Nanobody variants against bacterial GrpE

A helical glutamate of bacterial GrpE, the nucleotide exchange factor of DnaK, marks the site considered here: it hydrogen-bonds to the backbone of the starting nanobody's first binding loop. All structures and binding effects below are model predictions, and experiments might show something different.

The target sequence is MSTFDPQRRQQLLETLAQWVDDLAEAEPSPPGAATDEDTAQAPAPDLFTLLSQLTALTRETQLQGRATNRLHTELTGKMDTMNGQIESLGGQVGGLESVVRKVSDVRREARLEVISEILDVRDRFVRGLEEAQRRLAAIPRWSVRFAQRPVLEALVQGNALACERLDDVLRRFEVREIACLGKPFNPTLMQASEVAQTTEAAPGTVLAVFRAGYTTGDRVLRFADVKVATS

The starting binder sequence is QVQLVESGGGLVQPGGSLRLSCAASGQFFNYLPMNWVRQPPGKGLEWVSGIGHSGRTTTYADSVEGRFTIIRDNDKKMVYLQMTSLKTEDTAVYYCARTLTLGEPSDYEGQGTQVTVSS

Backbone model:
């Protein structure tokens, strides 16, 4: 379509109309010469000059159209390449985020497992401390067992020191004991392993702590194991 | 080793109240019993109260039971003696002491804090 460019066609028609107007003012054209309206060229004041200018305009328009189409094709191709690169980069970023999340989860679970093992060791030392203290308290000065006092004293002191060292480690991990005794039972922090009827405490009150519970920050490491009052 | 610093003593009228404090430094505070002992003028040491390592078990001399309360704060390494309904007989220098078991006599003392109950 030279027929697909209505503006070019309109410009030609306007040029022809002007040329016809110019011709009518200058002198009457011969009848045969005035009937060449189907050609892209029209008589002018200078017909060959007008034809040359119209041909040059047509060629210039075709060259600009080809250049514009070539530029559009190249830009579209570069945009498609860029979009493909962006999409690939987005996939790579998504994959990296998934790996970082998995590594963070593994680190957190390993930390919690180590803290739990330290708590178990601490509980063993506390039980040893309480046993040594009970045995030491049961030895009167006049008893034949009095020779055992220095050994039991060393065990009490040794276990007490070990517990303090373990508490220092636990404090670095922000581990805190769950306060239970005399408080209302809280199932998000505690597990009731026994119940007892009593008139000395309101129903739902924690009467005893069988095993201490712990938190680290906002997370529960170990539920407290408690005895709860019931009506 | 362990360094114990008593404070909070003073002059008070009979029936008054005081709170004594003991700041501990060094080893073994959180896992050993702590005690208050006192020395009245011209007399020997008298055991007043003891508290187990967890703070759950407390013992008191008959002369102070119901009037005095022993408390410990293991996070701050502090022991407290809340004294109420004070009598002239409570006039003494008060010491805190660490022991290996509850009720065991202690040979470990700080400088003490003077409590005087007088009208």
């Amino acid at each position: 379509m030279s027929t697909f460019d209505p503006q070019r066609r309109q410009q030609l028609l306007e040029t022809l109309a002007q040329w016809v107007d110019d011709l009518a003012e200058a002198e009457p054209s011969p009848p045969g010469a005035a009937t060449d309206e189907d050609t892209a060229q029209a008589p002018a004041p200078d017909l060959f000059t007008l034809l040359s200018q119209l041909t040059a305009l047509t060629r210039e328009t075709q060259l600009q159209g080809r250049a514009t189409n070539r530029l559009h094709t190249e830009l579209t191709g570069k945009m498609d390449t860029m979009n493909g690169q962006i999409e690939s980069l987005g996939g790579q970023v998504g994959g990296l985020e998934s790996v970082v999340r998995k590594v963070s989860d593994v680190r957190r679970e390993a930390r919690l497992e180590v803290i739990s093992e330290i708590l178990d060791v601490r509980d063993r030392f506390v039980r040893g401390l309480e046993e040594a203290q009970r045995r030491l308290a049961a030895i009167p000065r006049w008893s034949v067992r009095f020779a055992q006092r220095p050994v039991l004293e060393a065990l009490v002191q040794g276990n007490a020191l070990a517990c303090e060292r373990l508490d220092d480690v636990l404090r670095r991990f922000e581990v805190r004991e769950i306060a239970c005794l005399g408080k209302p039972f809280n199932p998000t922090l505690m597990q009731a392993s026994e119940v007892a009827q009593t008139t000395e405490a309101a129903p739902g009150t924690v009467l005893a702590v069988f095993r201490a519970g712990y938190t680290t920050g906002d997370r529960v490491l170990r539920f407290a194991d408690v005895k709860v009052a019931t009506s | 080793q362990v360094q114990l610093v008593e404070s909070g003593g003073g002059l008070v009228q009979p029936g008054g109240s005081l709170r004594l404090s003991c700041a501990a430094s060094g080893q073994f505070f959180n896992y050993l019993p702590m005690n208050w002992v006192r020395q009245p003028p011209g007399k020997g040491l008298e055991w007043v109260s003891g508290i187990g390592h967890s703070g759950r078990t407390t013992t008191y001399a008959d002369s102070v039971e119901g009037r005095f309360t022993i408390i410990r704060d293991n996070d701050k390494k502090m022991v407290y003696l809340q004294m109420t309904s004070l009598k002239t007989e409570d006039t003494a220098v008060y010491y805190c002491a660490r022991t290996l078991t509850l009720g065991e006599p202690s040979d470990y003392e700080g400088q003490g804090t003077q409590v005087t109950v007088s009208s």

Numbering runs sequentially along each chain and follows no antibody scheme. Every target residue named is numbered above 120 and every binder residue below it. Each mutant is made from the running best, initially the starting design, and compared with it.

The first mutant is L100->V. Binder L100, in the third loop, rests against E153, V156 and Q157 of a target helix and has a backbone hydrogen bond with Q133. This form of the binder is predicted to grip the target far less tightly, and no reliable pose emerges. Valine is shorter and branches next to the backbone, so it may fail to reach the helix or may distort the loop.

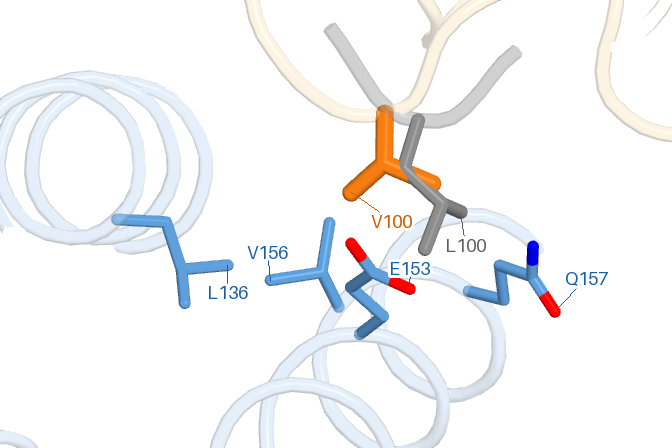
L100->V is shown with target L136, E153, V156 and Q157, with the old side chain gray, the new one orange and target residues blue. Each close-up shows one of several predicted models, with close polar atoms joined by dashes; a bond that most other predictions lack is treated as absent in the text.

F28->G + L32->Y + L100->V combines that valine with replacements in the first loop, where F28 covers target A160 and L161 and L32 meets A160. In the model, this variant performs far worse than the running best and cannot be placed with confidence. The valine alone could account for this, leaving the other replacements unjudged.

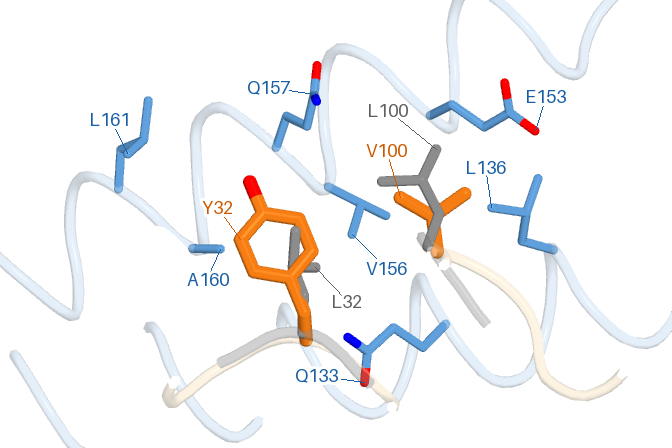
L100->V and L32->Y are shown near target Q133, V156, Q157 and A160.

Q27->H + F28->Y + L100->Q alters Q27, which grazes target L161 and E164, along with F28 and L100, both seated on the helix. The combination is likely a large setback. No dependable pose results, perhaps because polar glutamine suits the leucine's site poorly, although the effects cannot be separated.

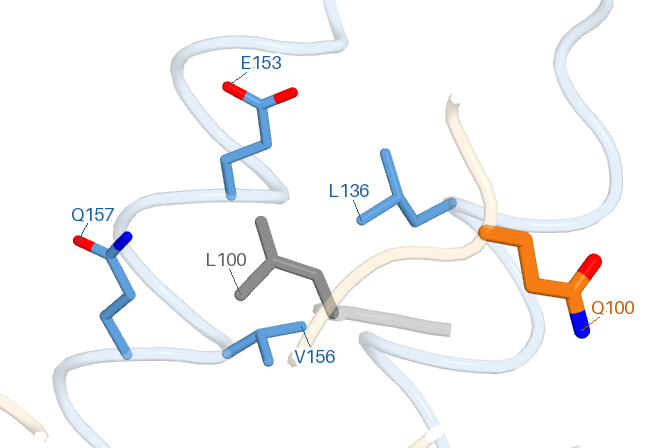
L100->Q is laid onto the earlier pose beside target L136, E153, V156 and Q157.

Y31->Q replaces a tyrosine that lies among target L129, A160, C163 and E164 and hydrogen-bonds to R122 and D167. The glutamine form is expected to hold the target far less tightly, and its placement is uncertain. Glutamine can form hydrogen bonds, but probably lacks the reach and the broad ring needed to serve polar and nonpolar neighbors at once.

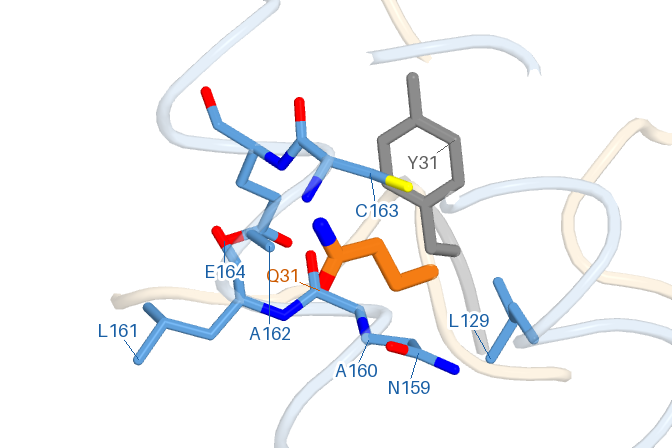
Y31->Q is laid onto the earlier pose among target L129, A160, C163 and E164.

N30->H changes a residue whose backbone bonds to target E164. This variant is computed to perform on par with the running best and is not kept. Histidine preserves the bond, while binder H53 loses its contact with target E130. An interaction made through the backbone plausibly depends little on the side chain.

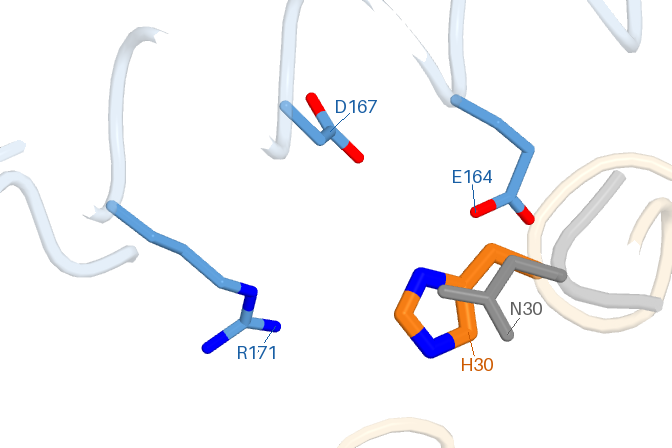
N30->H is shown with target E164, D167 and R171.

F28->L exchanges the ring lying over target A160 and L161 for a smaller aliphatic group. It is likely an improvement and becomes the running best. Leucine keeps both contacts and the backbone bond to E164, so the contacts alone do not explain the gain. It may simply fit this nonpolar patch more comfortably.

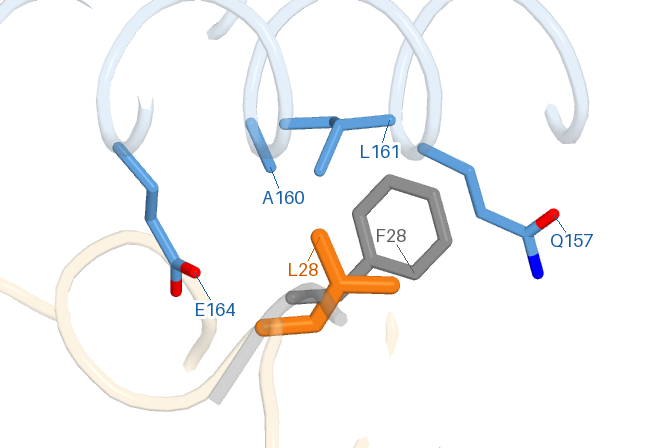
F28->L is shown with target Q157, A160, L161 and E164.

L28->D puts an acid where that leucine meets target A160 and L161. The aspartate form is predicted to grip less tightly, so leucine stays. D28 only brushes the helix and loses the backbone bond to target E164, although binder N30 now leans on that glutamate. A short, charged side chain presumably covers the patch poorly and may be repelled by E164.

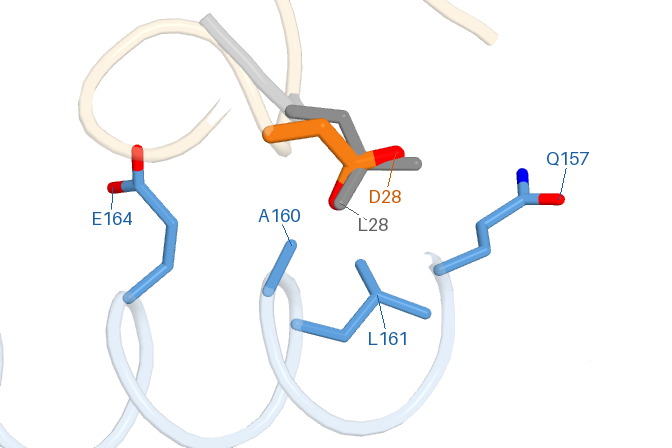
L28->D is shown beside target Q157, A160, L161 and E164.

P33->S replaces a proline that scarcely reaches target Q133. The modelled variant performs far worse than the running best. Serine makes no lasting contact. Binder Y31 gains a backbone bond to Q133, but F29 loses its bond to target E164 and L32 leaves A160. Proline restricts the backbone, so its role may be to hold the preceding loop in shape.

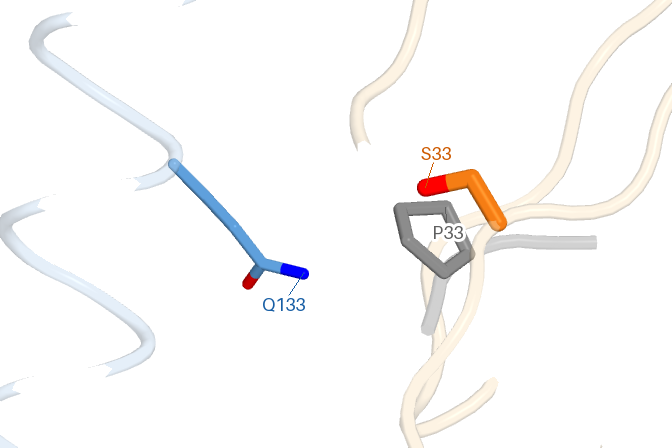
P33->S is shown with target Q133.

L28->G + R56->G + L100->V removes the leucine on target A160 and L161 and an arginine skimming V209, and shortens the leucine against L136, E153, V156 and Q157. Together these are likely a large setback, and no credible pose is found. The valine again offers a sufficient explanation, so little follows about either glycine.

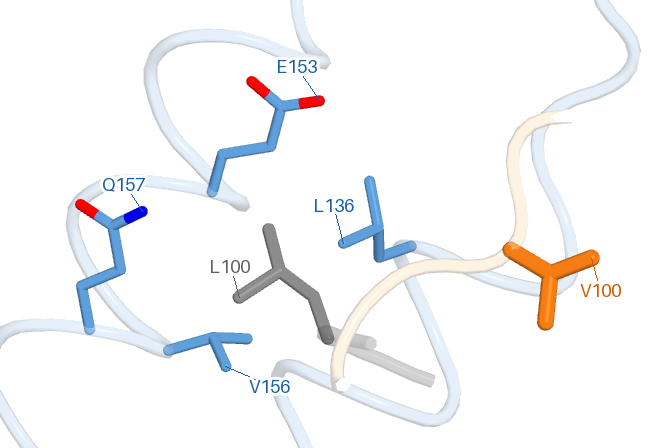
L100->V is laid onto the earlier pose near target L136, E153, V156 and Q157.

S54->N + R56->G + T101->S spans the second and third loops. S54 has no stable partner, R56 skims target V209, and T101 sits against Q133, L136 and A137. This form is predicted to grip more tightly, and all three replacements are carried forward. N54 hydrogen-bonds to the backbone of V209, in a target strand, through both its own backbone and its side chain. G56 grazes A208, and S101 retains L136 and A137. Elsewhere, binder L28 and Y31 gain contacts while F29, L32 and L100 lose some. The new strand attachment is a plausible cause, but no replacement can be credited alone.

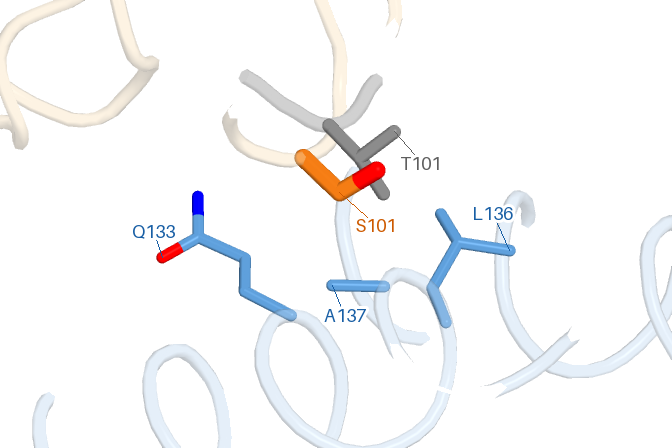
T101->S is shown with target Q133, L136 and A137.

G56->A adds a methyl group where glycine lightly touches target A208. The variant is expected to perform on par with the running best, and glycine stays. Alanine reaches target F210, but this small nonpolar contact apparently adds little or is offset by lost backbone freedom.

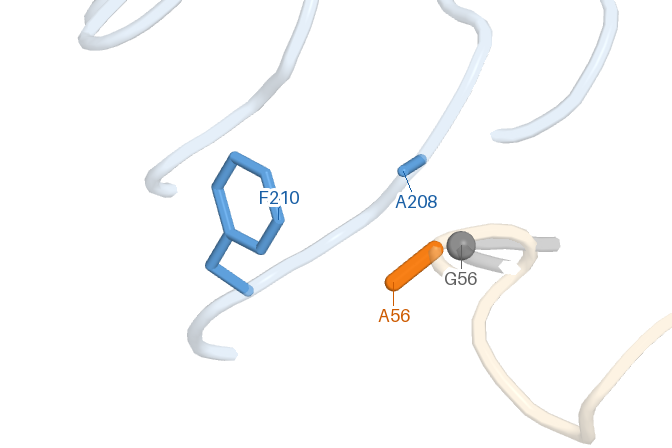
G56->A is shown with target A208 and F210.

P33->Q puts a long polar side chain in place of the proline at the fringe of target Q133. It is likely a large setback. Q33 gains a backbone bond with Q133, and the pose shifts, pairing binder D75 with target K183 and bringing L100 onto A137. However, L28 loses its bond to target E164 and Y31 parts from R122. As with serine, new contacts seem unable to compensate for a disturbed first loop.

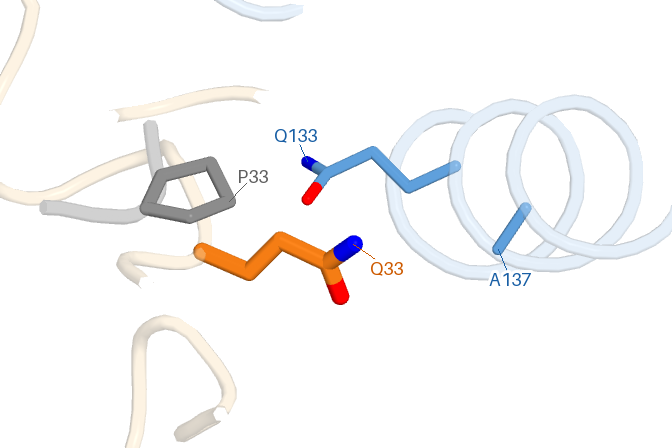
P33->Q is shown with target Q133 and A137.

L32->Q replaces a leucine that now has only glancing contact with target Q133, V156 and A160. The glutamine form is computed to grip far less tightly. Q32 brushes only Q133, and Y31 no longer lies against target R122, although binder P33, N54 and D75 gain contacts with Q133, E130 and K183, respectively. These changes hardly explain so large a loss; leucine may support the loop from within.

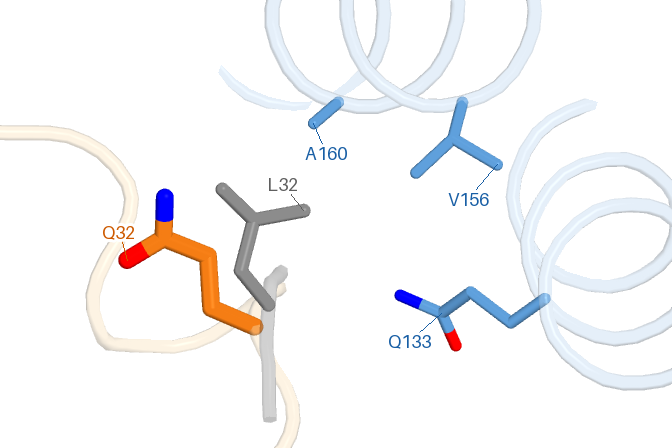
L32->Q is shown with target Q133, V156 and A160.

E104->S removes the binder glutamate that forms a salt bridge with target R149. This variant is predicted to perform better than the running best and takes its place. Serine only grazes L136 and R149, and binder S101 loses target A137, so the contacts do not account for the gain. An exposed salt bridge can be worth little once the cost of shedding water is paid, which may apply here.

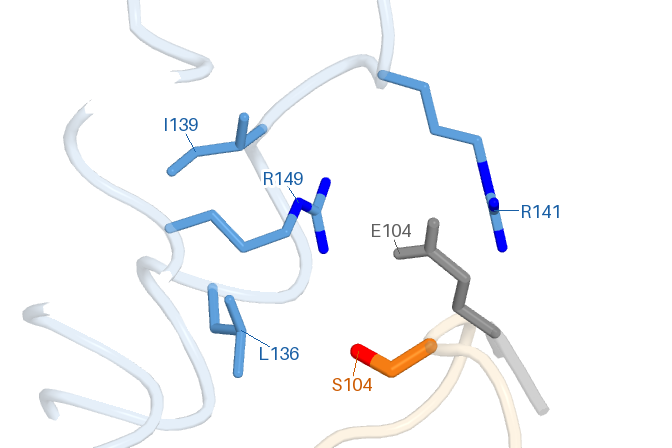
E104->S is shown with target L136, I139, R141 and R149.

N54->D turns the amide bonded to the backbone of target V209 into an acid. The aspartate form is expected to grip far less tightly, and it has no trustworthy pose. Although similar in shape, aspartate lacks a side-chain hydrogen-bond donor, which the strand may require. Its charge may also be unwelcome near target E130.

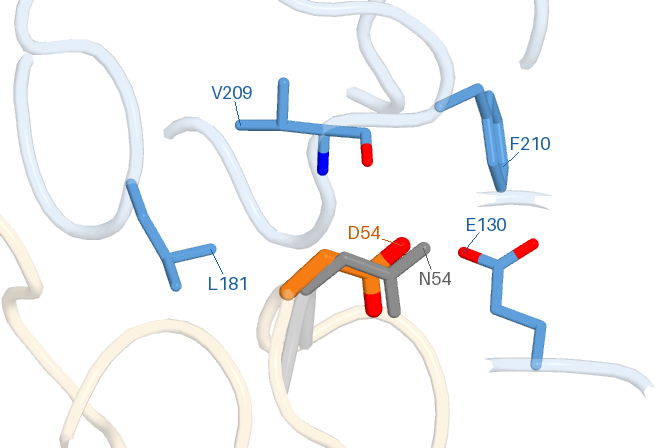
N54->D is laid onto the earlier pose beside target E130, L181, V209 and F210.

Q27->R introduces a positive charge where glutamine just reaches target E164. In the model, the variant performs on par with the running best and is not adopted. Arginine merely brushes L161 and E164 without forming a salt bridge, suggesting that this position faces mostly solvent.

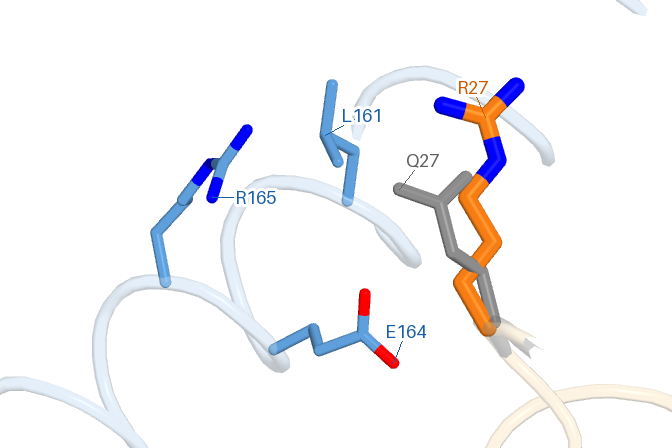
Q27->R is shown with target L161, E164 and R165.

Y31->R + L100->V + S104->G replaces the tyrosine bonded to target R122 and D167, the leucine on E153, V156 and Q157, and the serine near L136 and R149. This is likely a large setback, with no reliable placement. Arginine may fit the tyrosine's site poorly and repel R122, but the valine is damaging by itself, so the blame cannot be divided.

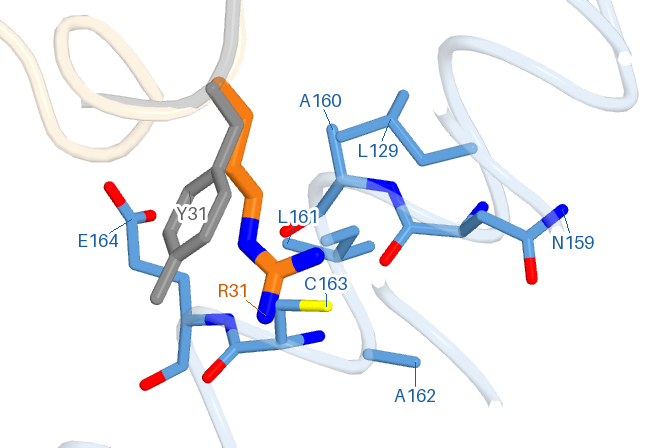
Y31->R is laid onto the earlier pose among target L129, A160, C163 and E164.

The best design overall carries F28->L + S54->N + R56->G + T101->S + E104->S. It is predicted to bind far better than the start, with a confidently modelled interface.

Its sequence is QVQLVESGGGLVQPGGSLRLSCAASGQLFNYLPMNWVRQPPGKGLEWVSGIGHNGGTTTYADSVEGRFTIIRDNDKKMVYLQMTSLKTEDTAVYYCARTLSLGSPSDYEGQGTQVTVSS

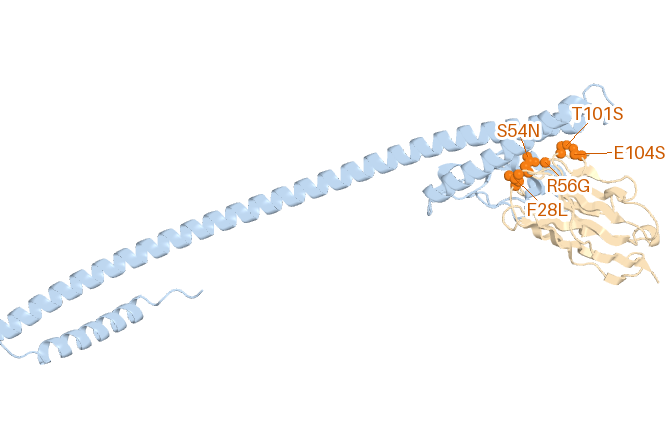
The whole final complex is shown with the target pale blue, the binder pale orange and the side chains that differ from the start as orange spheres.

The predictions favor a binder anchored on the GrpE helices by Y31 and L100. Position 31 suits tyrosine, which covers target L129, A160 and C163 while bonding to R122 and D167. Position 100 suits leucine, reaching E153, V156 and Q157. At position 28, leucine is preferred to phenylalanine over A160 and L161, with its backbone bonded to E164. Binder L32 and P33 are best retained despite their sparse contacts, probably because they shape this loop.

At the target strand, the favored design offers a neutral amide, N54, to the backbone of V209. It comes together with G56 and with S101, which rests on target Q133 and L136. Binder H53 bonds to target E130, while R72, D73 and D75 meet L181, K183 and A179, respectively, though no mutant probes these four positions. Serine is preferred to glutamate at binder position 104, and positions 27, 30 and 56 tolerate the single replacements tried without benefit. The predictions argue against aspartate at 28 or 54, glutamine at 31 or 32, loss of the proline at 33, and valine at 100.